# A minibinder against a Corynebacterium antibiotic biosynthesis monooxygenase

The target, a Corynebacterium antibiotic biosynthesis monooxygenase or possibly one domain of it: MIFINVKFHVKPEYADTFLDEINWYTEACNAEPGCLEFKWYRDPEDSQRFLLVEAYKDGEDVTHVQSDHFKRSCEEFPQYLVETPDIINFKIDGKTEWDKMAEFKVD

The starting design, a 90-residue minibinder: GEEEKQIEEVEKLVEEVDKEAKENEGKMTEEQKLKLARKMLKADQMINKSPKAEIFKTDEKGIKVYERFKEVASENPDLMLLAIKLELEQ

Predicted complex (target, then binder):
Amino acid sequence: MIFINVKFHVKPEYADTFLDEINWYTEACNAEPGCLEFKWYRDPEDSQRFLLVEAYKDGEDVTHVQSDHFKRSCEEFPQYLVETPDIINFKIDGKTEWDKMAEFKVD
Amino acid sequence: GEEEKQIEEVEKLVEEVDKEAKENEGKMTEEQKLKLARKMLKADQMINKSPKAEIFKTDEKGIKVYERFKEVASENPDLMLLAIKLELEQ
């Protein structure tokens, strides 16, 4: 799979409404047949900071950036942001799901 | 015929990008990046927006060429994102 993390820094006036205002994008990405995960997390110590965790089947990261919803996000997202997001992506061969952390086993 | 020429043109663009990106490995000038991004954009438009785009989903050779495009694009995410930016600026 292709695994992607993106750090967003949202303007203070949008921090509490950002996820609702961009829900059209979240829904569209999760509807992609090649999307394995597309999930937002908010920093518990900074309400303006969000982590986006994405995962795609091999080659479907390309399908994702070709999409009309991705192109729309390129036009609409900068208005919400303090700065250009940080992104890291990498390929994980032979893996399509998260492992269980055996050290924290829950019965 | 015309469909085969479209498949061959896309294949040529993709292999040129792959070769040049590998030859310049992390040392591309901005001019070189733009040149390769324009080749990626042209390939993307032929695959997804041309009147003959269906051949890349139905023809055996077309399918293989599209899979090759996705492989090269995934290995060069900065070039693919630059290609999308160029398209939006048109």
């Amino acid at each position: 799979m292709i695994f992607i993390n993106v750090k967003f820094h949202v303007k203070p006036e949008y921090a509490d409404t950002f996820l609702d205002e961009i829900n059209w994008y979240t829904e569209a990405c999760n509807a992609e047949p090649g999307c394995l995960e597309f999930k937002w997390y908010r920093d518990p110590e900074d309400s303006q900071r969000f982590l986006l965790v994405e995962a795609y089947k091999d080659g479907e990261d390309v399908t994702h950036v070709q999409s009309d919803h991705f192109k729309r996000s390129c036009e609409e997202f900068p208005q919400y942001l303090v700065e250009t997001p940080d992104i890291i992506n990498f390929k994980i061969d032979g893996k399509t799901e998260w492992d269980k952390m055996a050290e924290f086993k829950v019965d | 015929g015309e469909e085969e020429k479209q498949i061959e043109e896309v294949e040529k663009l993709v292999e040129e990008v792959d070769k040049e990106a590998k030859e310049n490995e992390g040392k591309m000038t901005e001019e070189q990046k733009l040149k390769l991004a324009r080749k990626m954009l042209k390939a993307d438009q032929m695959i997804n927006k041309s009147p003959k785009a269906e051949i890349f989903k139905t023809d055996e050779k077309g399918i293989k060429v599209y899979e090759r495009f996705k492989e090269v694009a995934s290995e060069n995410p900065d070039l693919m994102l630059l290609a999308i930016k160029l398209e939006l600026e048109q």

The site lay mainly on a helical stretch of the target, where nonpolar V62, V65, F70 and C74 were interspersed with polar E60, D61, Q66 and K71. Target strands bearing I2, I4, I87 and N89 lay alongside. The binder faced this surface with helices 2, 4 and 5.

All structures and outcomes here came from a structural model and remain plausible but untested predictions. Each variant was made from, and compared with, the working design, the best found up to that point. Mutations were carried forward only where stated.

## D44E and Y66K

Binder D44 in helix 2 and Y66 in helix 4, both hydrogen-bonded to target Q66, became glutamate and lysine. Predicted affinity was lower, and the binder could not be placed reliably. Altering both partners of target Q66 may have disrupted a polar anchor, although the pair did not reveal each mutation's share.

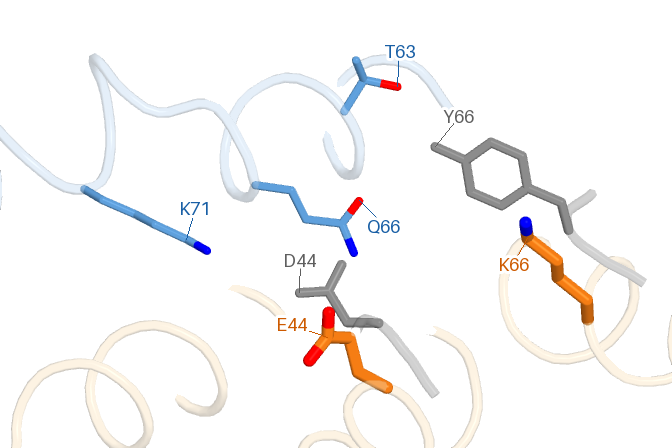
D44E and Y66K near target T63, Q66 and K71, with old side chains gray, new ones orange and target residues blue. The close-ups each come from a single predicted structure, whose polar contacts are dashed; some don't hold up in repeat predictions, and the text doesn't count them.

## N48V

Binder N48 in helix 2, which grazed target Q66, was changed to valine. The variant was superior by the score and became the working design. Valine's contact with target Q66 was just as marginal, so the contacts did not explain the gain.

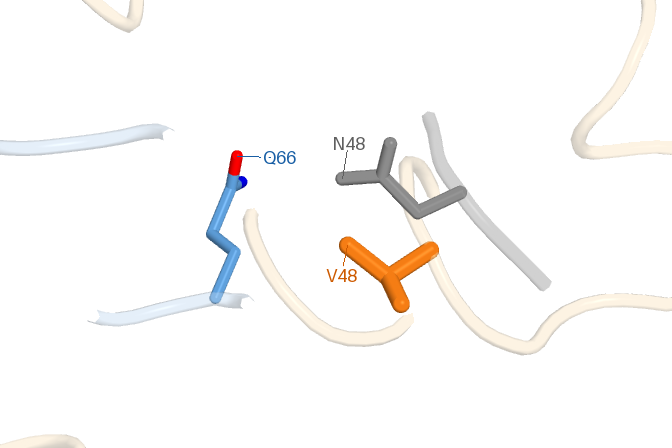
N48V beside target Q66.

## E4D and V48D

Aspartate replaced both binder E4 in helix 1, which had no consistent target contact, and V48, at the edge of target Q66. Predicted affinity fell. Neither aspartate engaged the target steadily. A charge at the rim or aspartate's poor helix propensity could have been responsible, but neither mutation was tested alone.

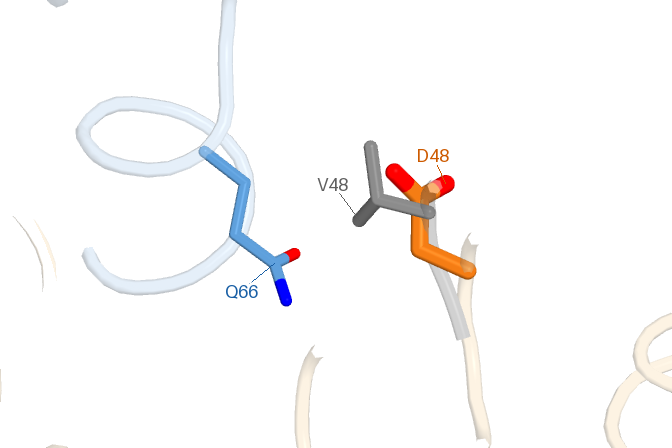
V48D beside target Q66.

## L81Q and I84L

In binder helix 5, L81 rested against target V65 and F70, and I84 against target F70 and K71. Changing them to glutamine and leucine gave much lower predicted affinity, with no dependable binding geometry. A polar amide and a differently branched neighbor probably suited this hydrophobic patch poorly in combination.

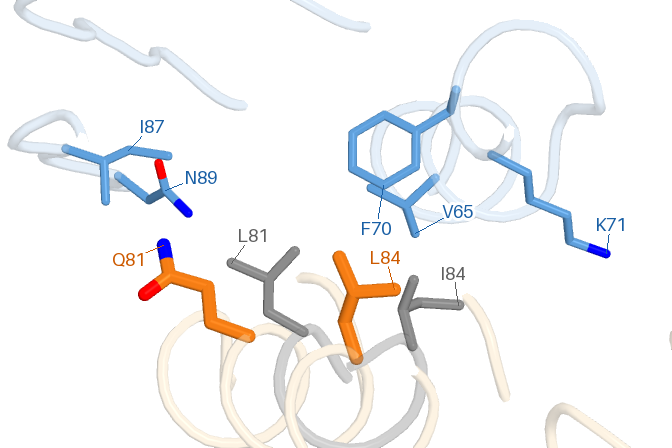
L81Q and I84L with target V65, F70, K71, I87 and N89.

## M80F

Binder M80 in helix 5, in contact with target V65, became phenylalanine. Predicted affinity was essentially unchanged, and methionine stayed. The ring reached target V62, V65 and Q66, while binder I84 gained contact with target V65. The position appeared to have room for an aromatic group, but broader contact brought no clear benefit.

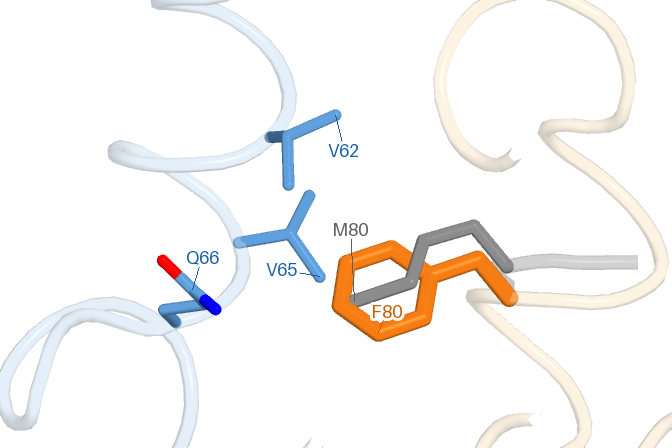
M80F with target V62, V65 and Q66.

## K49Y and M80I

Binder K49 in helix 2, close to the like charge of target K71, became tyrosine, while M80, against target V65, became isoleucine. The variant was inferior by the score. Tyrosine hydrogen-bonded to target K71, but isoleucine scarcely reached target V65. Lost packing may have outweighed any relief of repulsion.

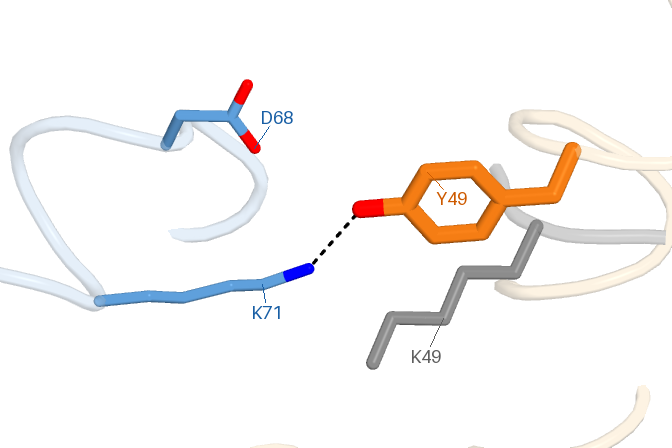
K49Y with target D68 and K71.

## Y66S and A73W

In binder helix 4, serine replaced Y66, a hydrogen-bond partner of target Q66, and tryptophan replaced A73, which sat against target V62. Predicted affinity was far lower, and no reliable complex emerged. Serine was probably too short to preserve the bond, and tryptophan may have crowded the target helix.

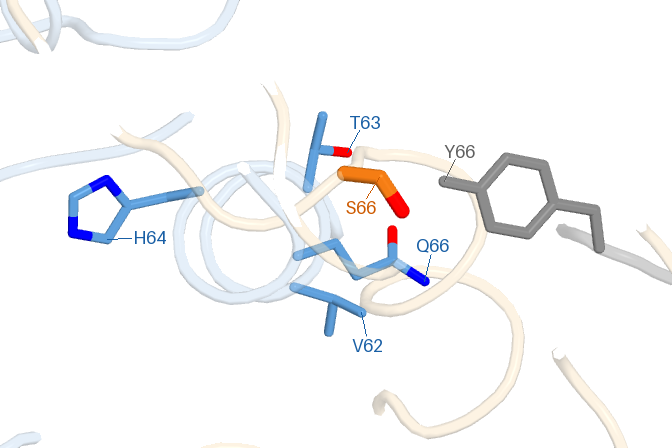
Y66S, superimposed on the earlier design's pose, with target V62, T63, H64 and Q66.

## D44H and K70A

Binder D44, bonded to target Q66, became histidine. K70 in binder helix 4, which lay across target G59 and V62 and formed a salt bridge with target E60, became alanine. The pair was greatly inferior by the score and left the binder's placement uncertain. Disturbing a hydrogen bond, an ion pair and packing together probably removed too much support.

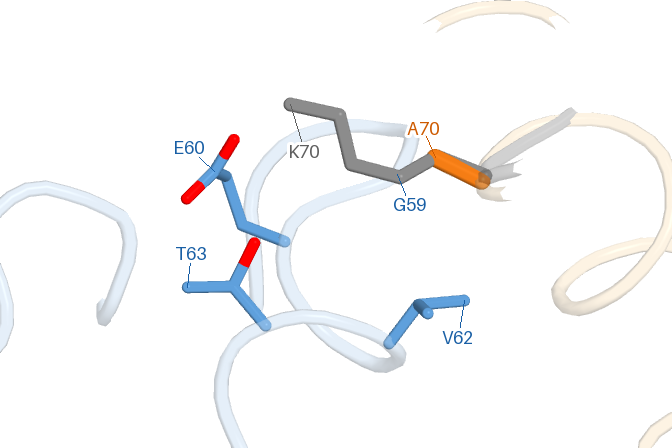
K70A, overlaid on the earlier design's pose, with target G59, E60, V62 and T63.

## D44N

Binder D44 was next changed alone, exchanging the carboxylate that bonded to target Q66 for an amide of similar size. Predicted affinity was lower. Asparagine still hydrogen-bonded to that glutamine, suggesting that the charge itself mattered, perhaps by strengthening the bond or complementing nearby target K71.

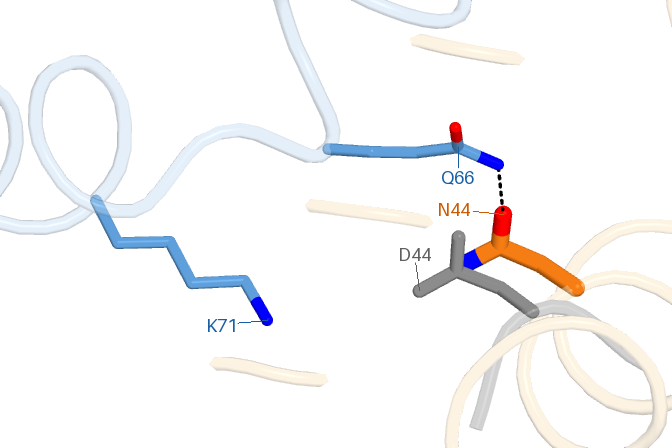
D44N with target Q66 and K71.

## D44Y and F69Q

Tyrosine replaced binder D44, the partner of target Q66, and glutamine replaced F69 in helix 4, which touched target V62. This variant was far inferior by the score and had no well-defined bound position. Excess bulk at the polar contact, lost hydrophobic cover for the valine, or both could have explained it.

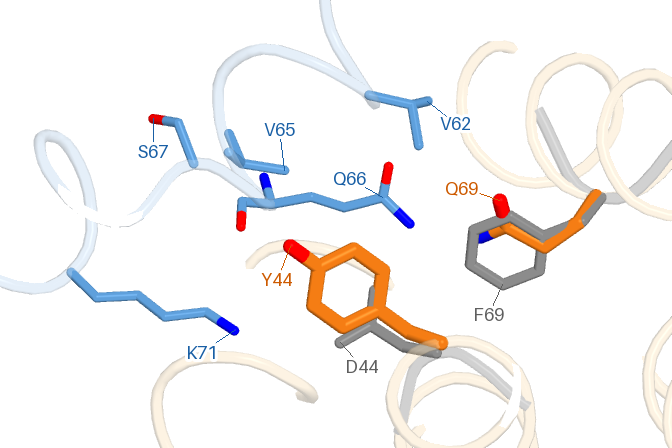
D44Y and F69Q, laid onto the earlier design's pose, with target V62, V65, Q66, S67 and K71.

## Y66K

Binder Y66, hydrogen-bonded to target Q66, was changed to lysine, this time alone. Predicted affinity was much lower, and the model could not settle on a docking arrangement. Although lysine can donate hydrogen bonds, its flexible, charged chain was apparently a poor substitute for a hydroxyl held on a rigid ring.

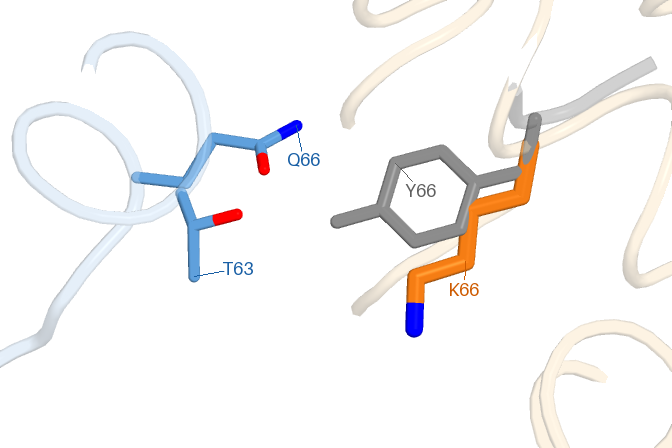
Y66K with target T63 and Q66.

## Y66R and M80L

Arginine took the place of binder Y66, opposite target Q66, and leucine that of M80, against target V65. By the score the result was greatly inferior, with no trustworthy interface. This was consistent with position 66 disfavoring a flexible cation, though leucine might also have contributed.

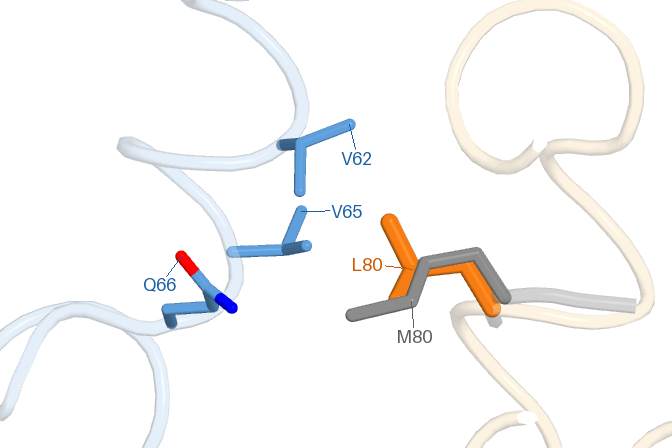
M80L with target V62, V65 and Q66.

## S74N

Binder S74 in helix 4, which hydrogen-bonded to target D61, became asparagine. Predicted affinity dropped sharply, and the bound orientation became uncertain. The short hydroxyl side chain probably met the carboxylate at a spacing that could not accommodate a larger amide.

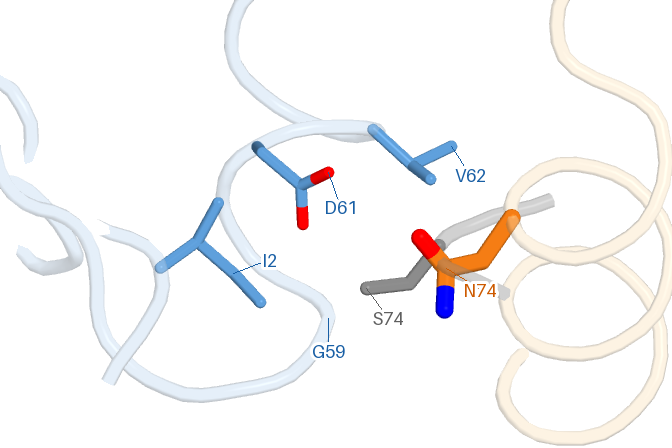
S74N with target I2, G59, D61 and V62.

## A73L

Binder A73, whose methyl group met target V62, was enlarged to leucine. The variant was far inferior by the score and yielded no convincing complex. Together with the earlier tryptophan variant, this suggested that the helices approached too closely here for a large side chain, even a hydrophobic one.

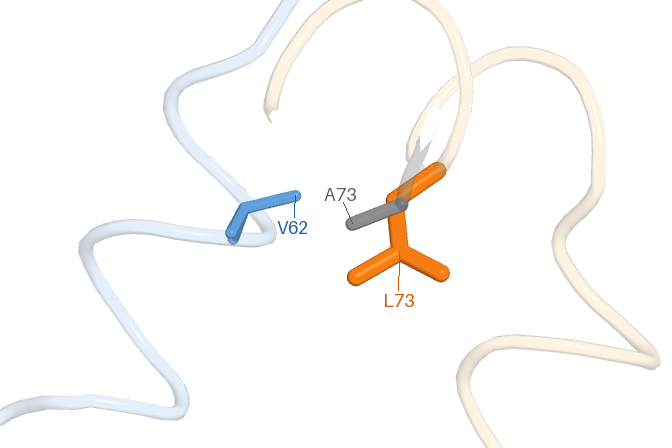
A73L beside target V62.

## L88K

Binder L88 in helix 5, resting on target C74, became lysine. Predicted affinity was much lower, and the binder's position could not be assigned with confidence. The mutation probably put a charge into a nonpolar contact, with possible repulsion from target K71.

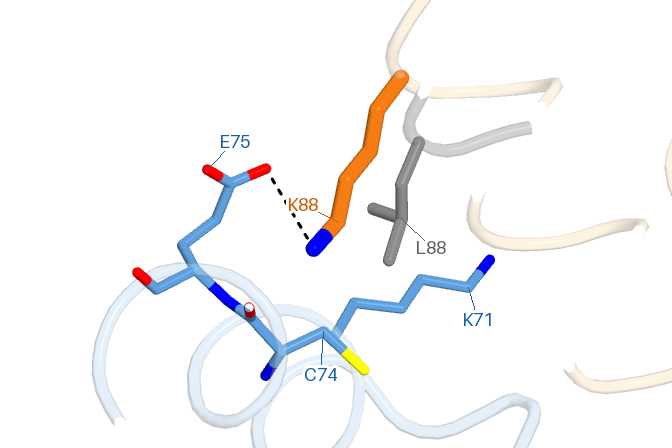
L88K with target K71, C74 and E75.

## P77F and D78H

In binder helix 5, P77, which touched target N89, became phenylalanine, and D78, which lacked a persistent target contact, became histidine. Predicted affinity was much higher, and both mutations joined N48V in the working design.

Phenylalanine kept the contact with target N89 and also reached target I4, D61 and V65, spanning strand and helix. Histidine made no lasting contact. Burial of the ring was the likeliest explanation, but the mutations were never separated, and removing proline or the negative charge could also have affected the binder's helix.

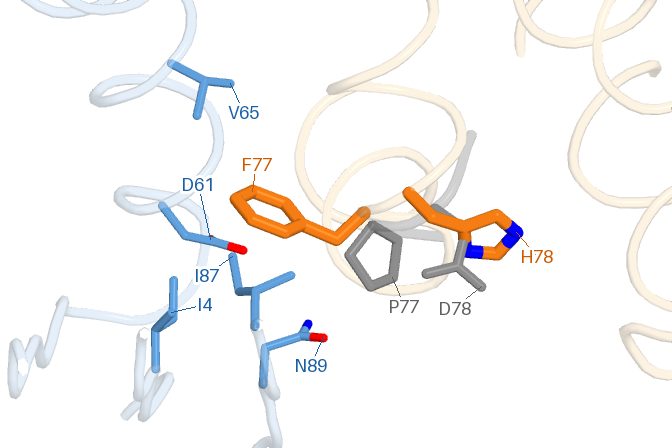
P77F and D78H with target I4, D61, V65, I87 and N89.

## Y66I

In the new working design, binder Y66, still bonded to target Q66, became isoleucine. The variant was inferior by the score. Isoleucine held no steady target contact, and binder V48 and F69 lost their packing against target Q66 and V62, respectively. Binder K70 gained a hydrogen bond to target T63, while binder M80 and I84 reached target Q66 and V65, respectively. These adjustments apparently did not compensate for losing tyrosine's ring and hydroxyl.

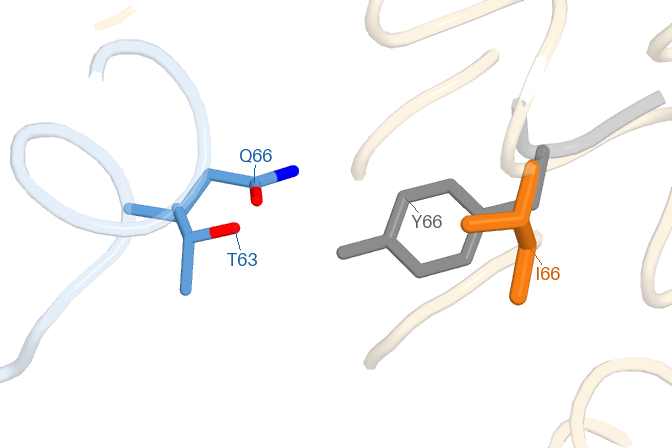
Y66I with target T63 and Q66.

## K70L

Leucine replaced binder K70, which covered target G59 and V62 and paired with target E60. Predicted affinity was lower. Leucine retained only the contact with target V62. Binder M80 also reached that valine, but binder F69 lost it, and binder V48 lost target Q66. Lysine seemed to serve a double purpose, packing with its hydrocarbon chain and forming a salt bridge with its tip.

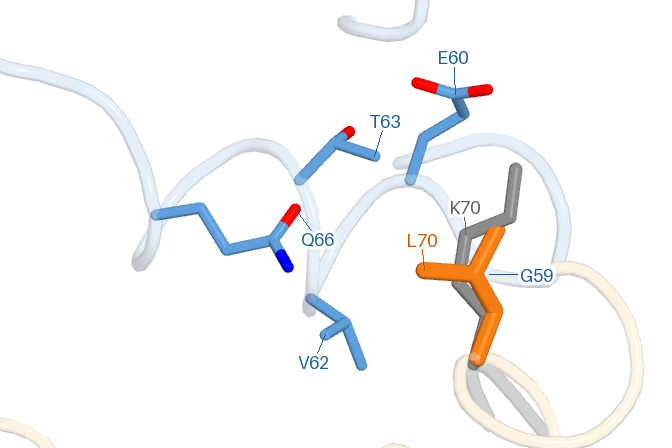
K70L with target G59, E60, V62, T63 and Q66.

## The final design

The best design overall carried N48V, P77F and D78H. Its predicted affinity was much higher than that of the starting design, and its interface was modelled with confidence.

Final sequence: GEEEKQIEEVEKLVEEVDKEAKENEGKMTEEQKLKLARKMLKADQMIVKSPKAEIFKTDEKGIKVYERFKEVASENFHLMLLAIKLELEQ

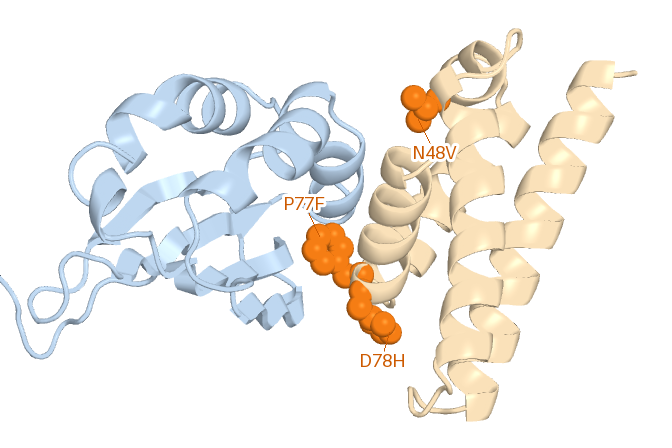
The whole final complex, with the target pale blue, the binder pale orange and side chains that differ from the start as orange spheres.

## What the target wanted from a binder

The predictions favored a hydrophobic face on binder helix 5. An aromatic F77, introduced together with H78, spanned target I4, D61, V65 and N89. Binder L81, I84 and L88 continued the packing across target V65, F70 and C74, and methionine or phenylalanine served about equally at binder position 80. At the rim, binder position 48 favored valine over asparagine for reasons that remained unclear.

They also favored closely matched polar partners: binder D44 and Y66 for target Q66, a small hydroxyl at binder S74 for target D61, and a long cation at binder K70 for target E60. Target V62 was best met by a small residue at binder position 73, with binder F69 alongside. The salt bridge from binder E87 to target K71 was present in the final design, but its importance was untested.

The changes to avoid, according to the predictions, were added bulk at binder positions 73 and 74, replacement of Y66, loss of charge at 44 or 70, and a positive charge at 88. Polar residues at binder positions 69 and 81 were also suspect, though tested only alongside other mutations. A new contact was no guarantee of higher predicted affinity, especially when an existing one was lost.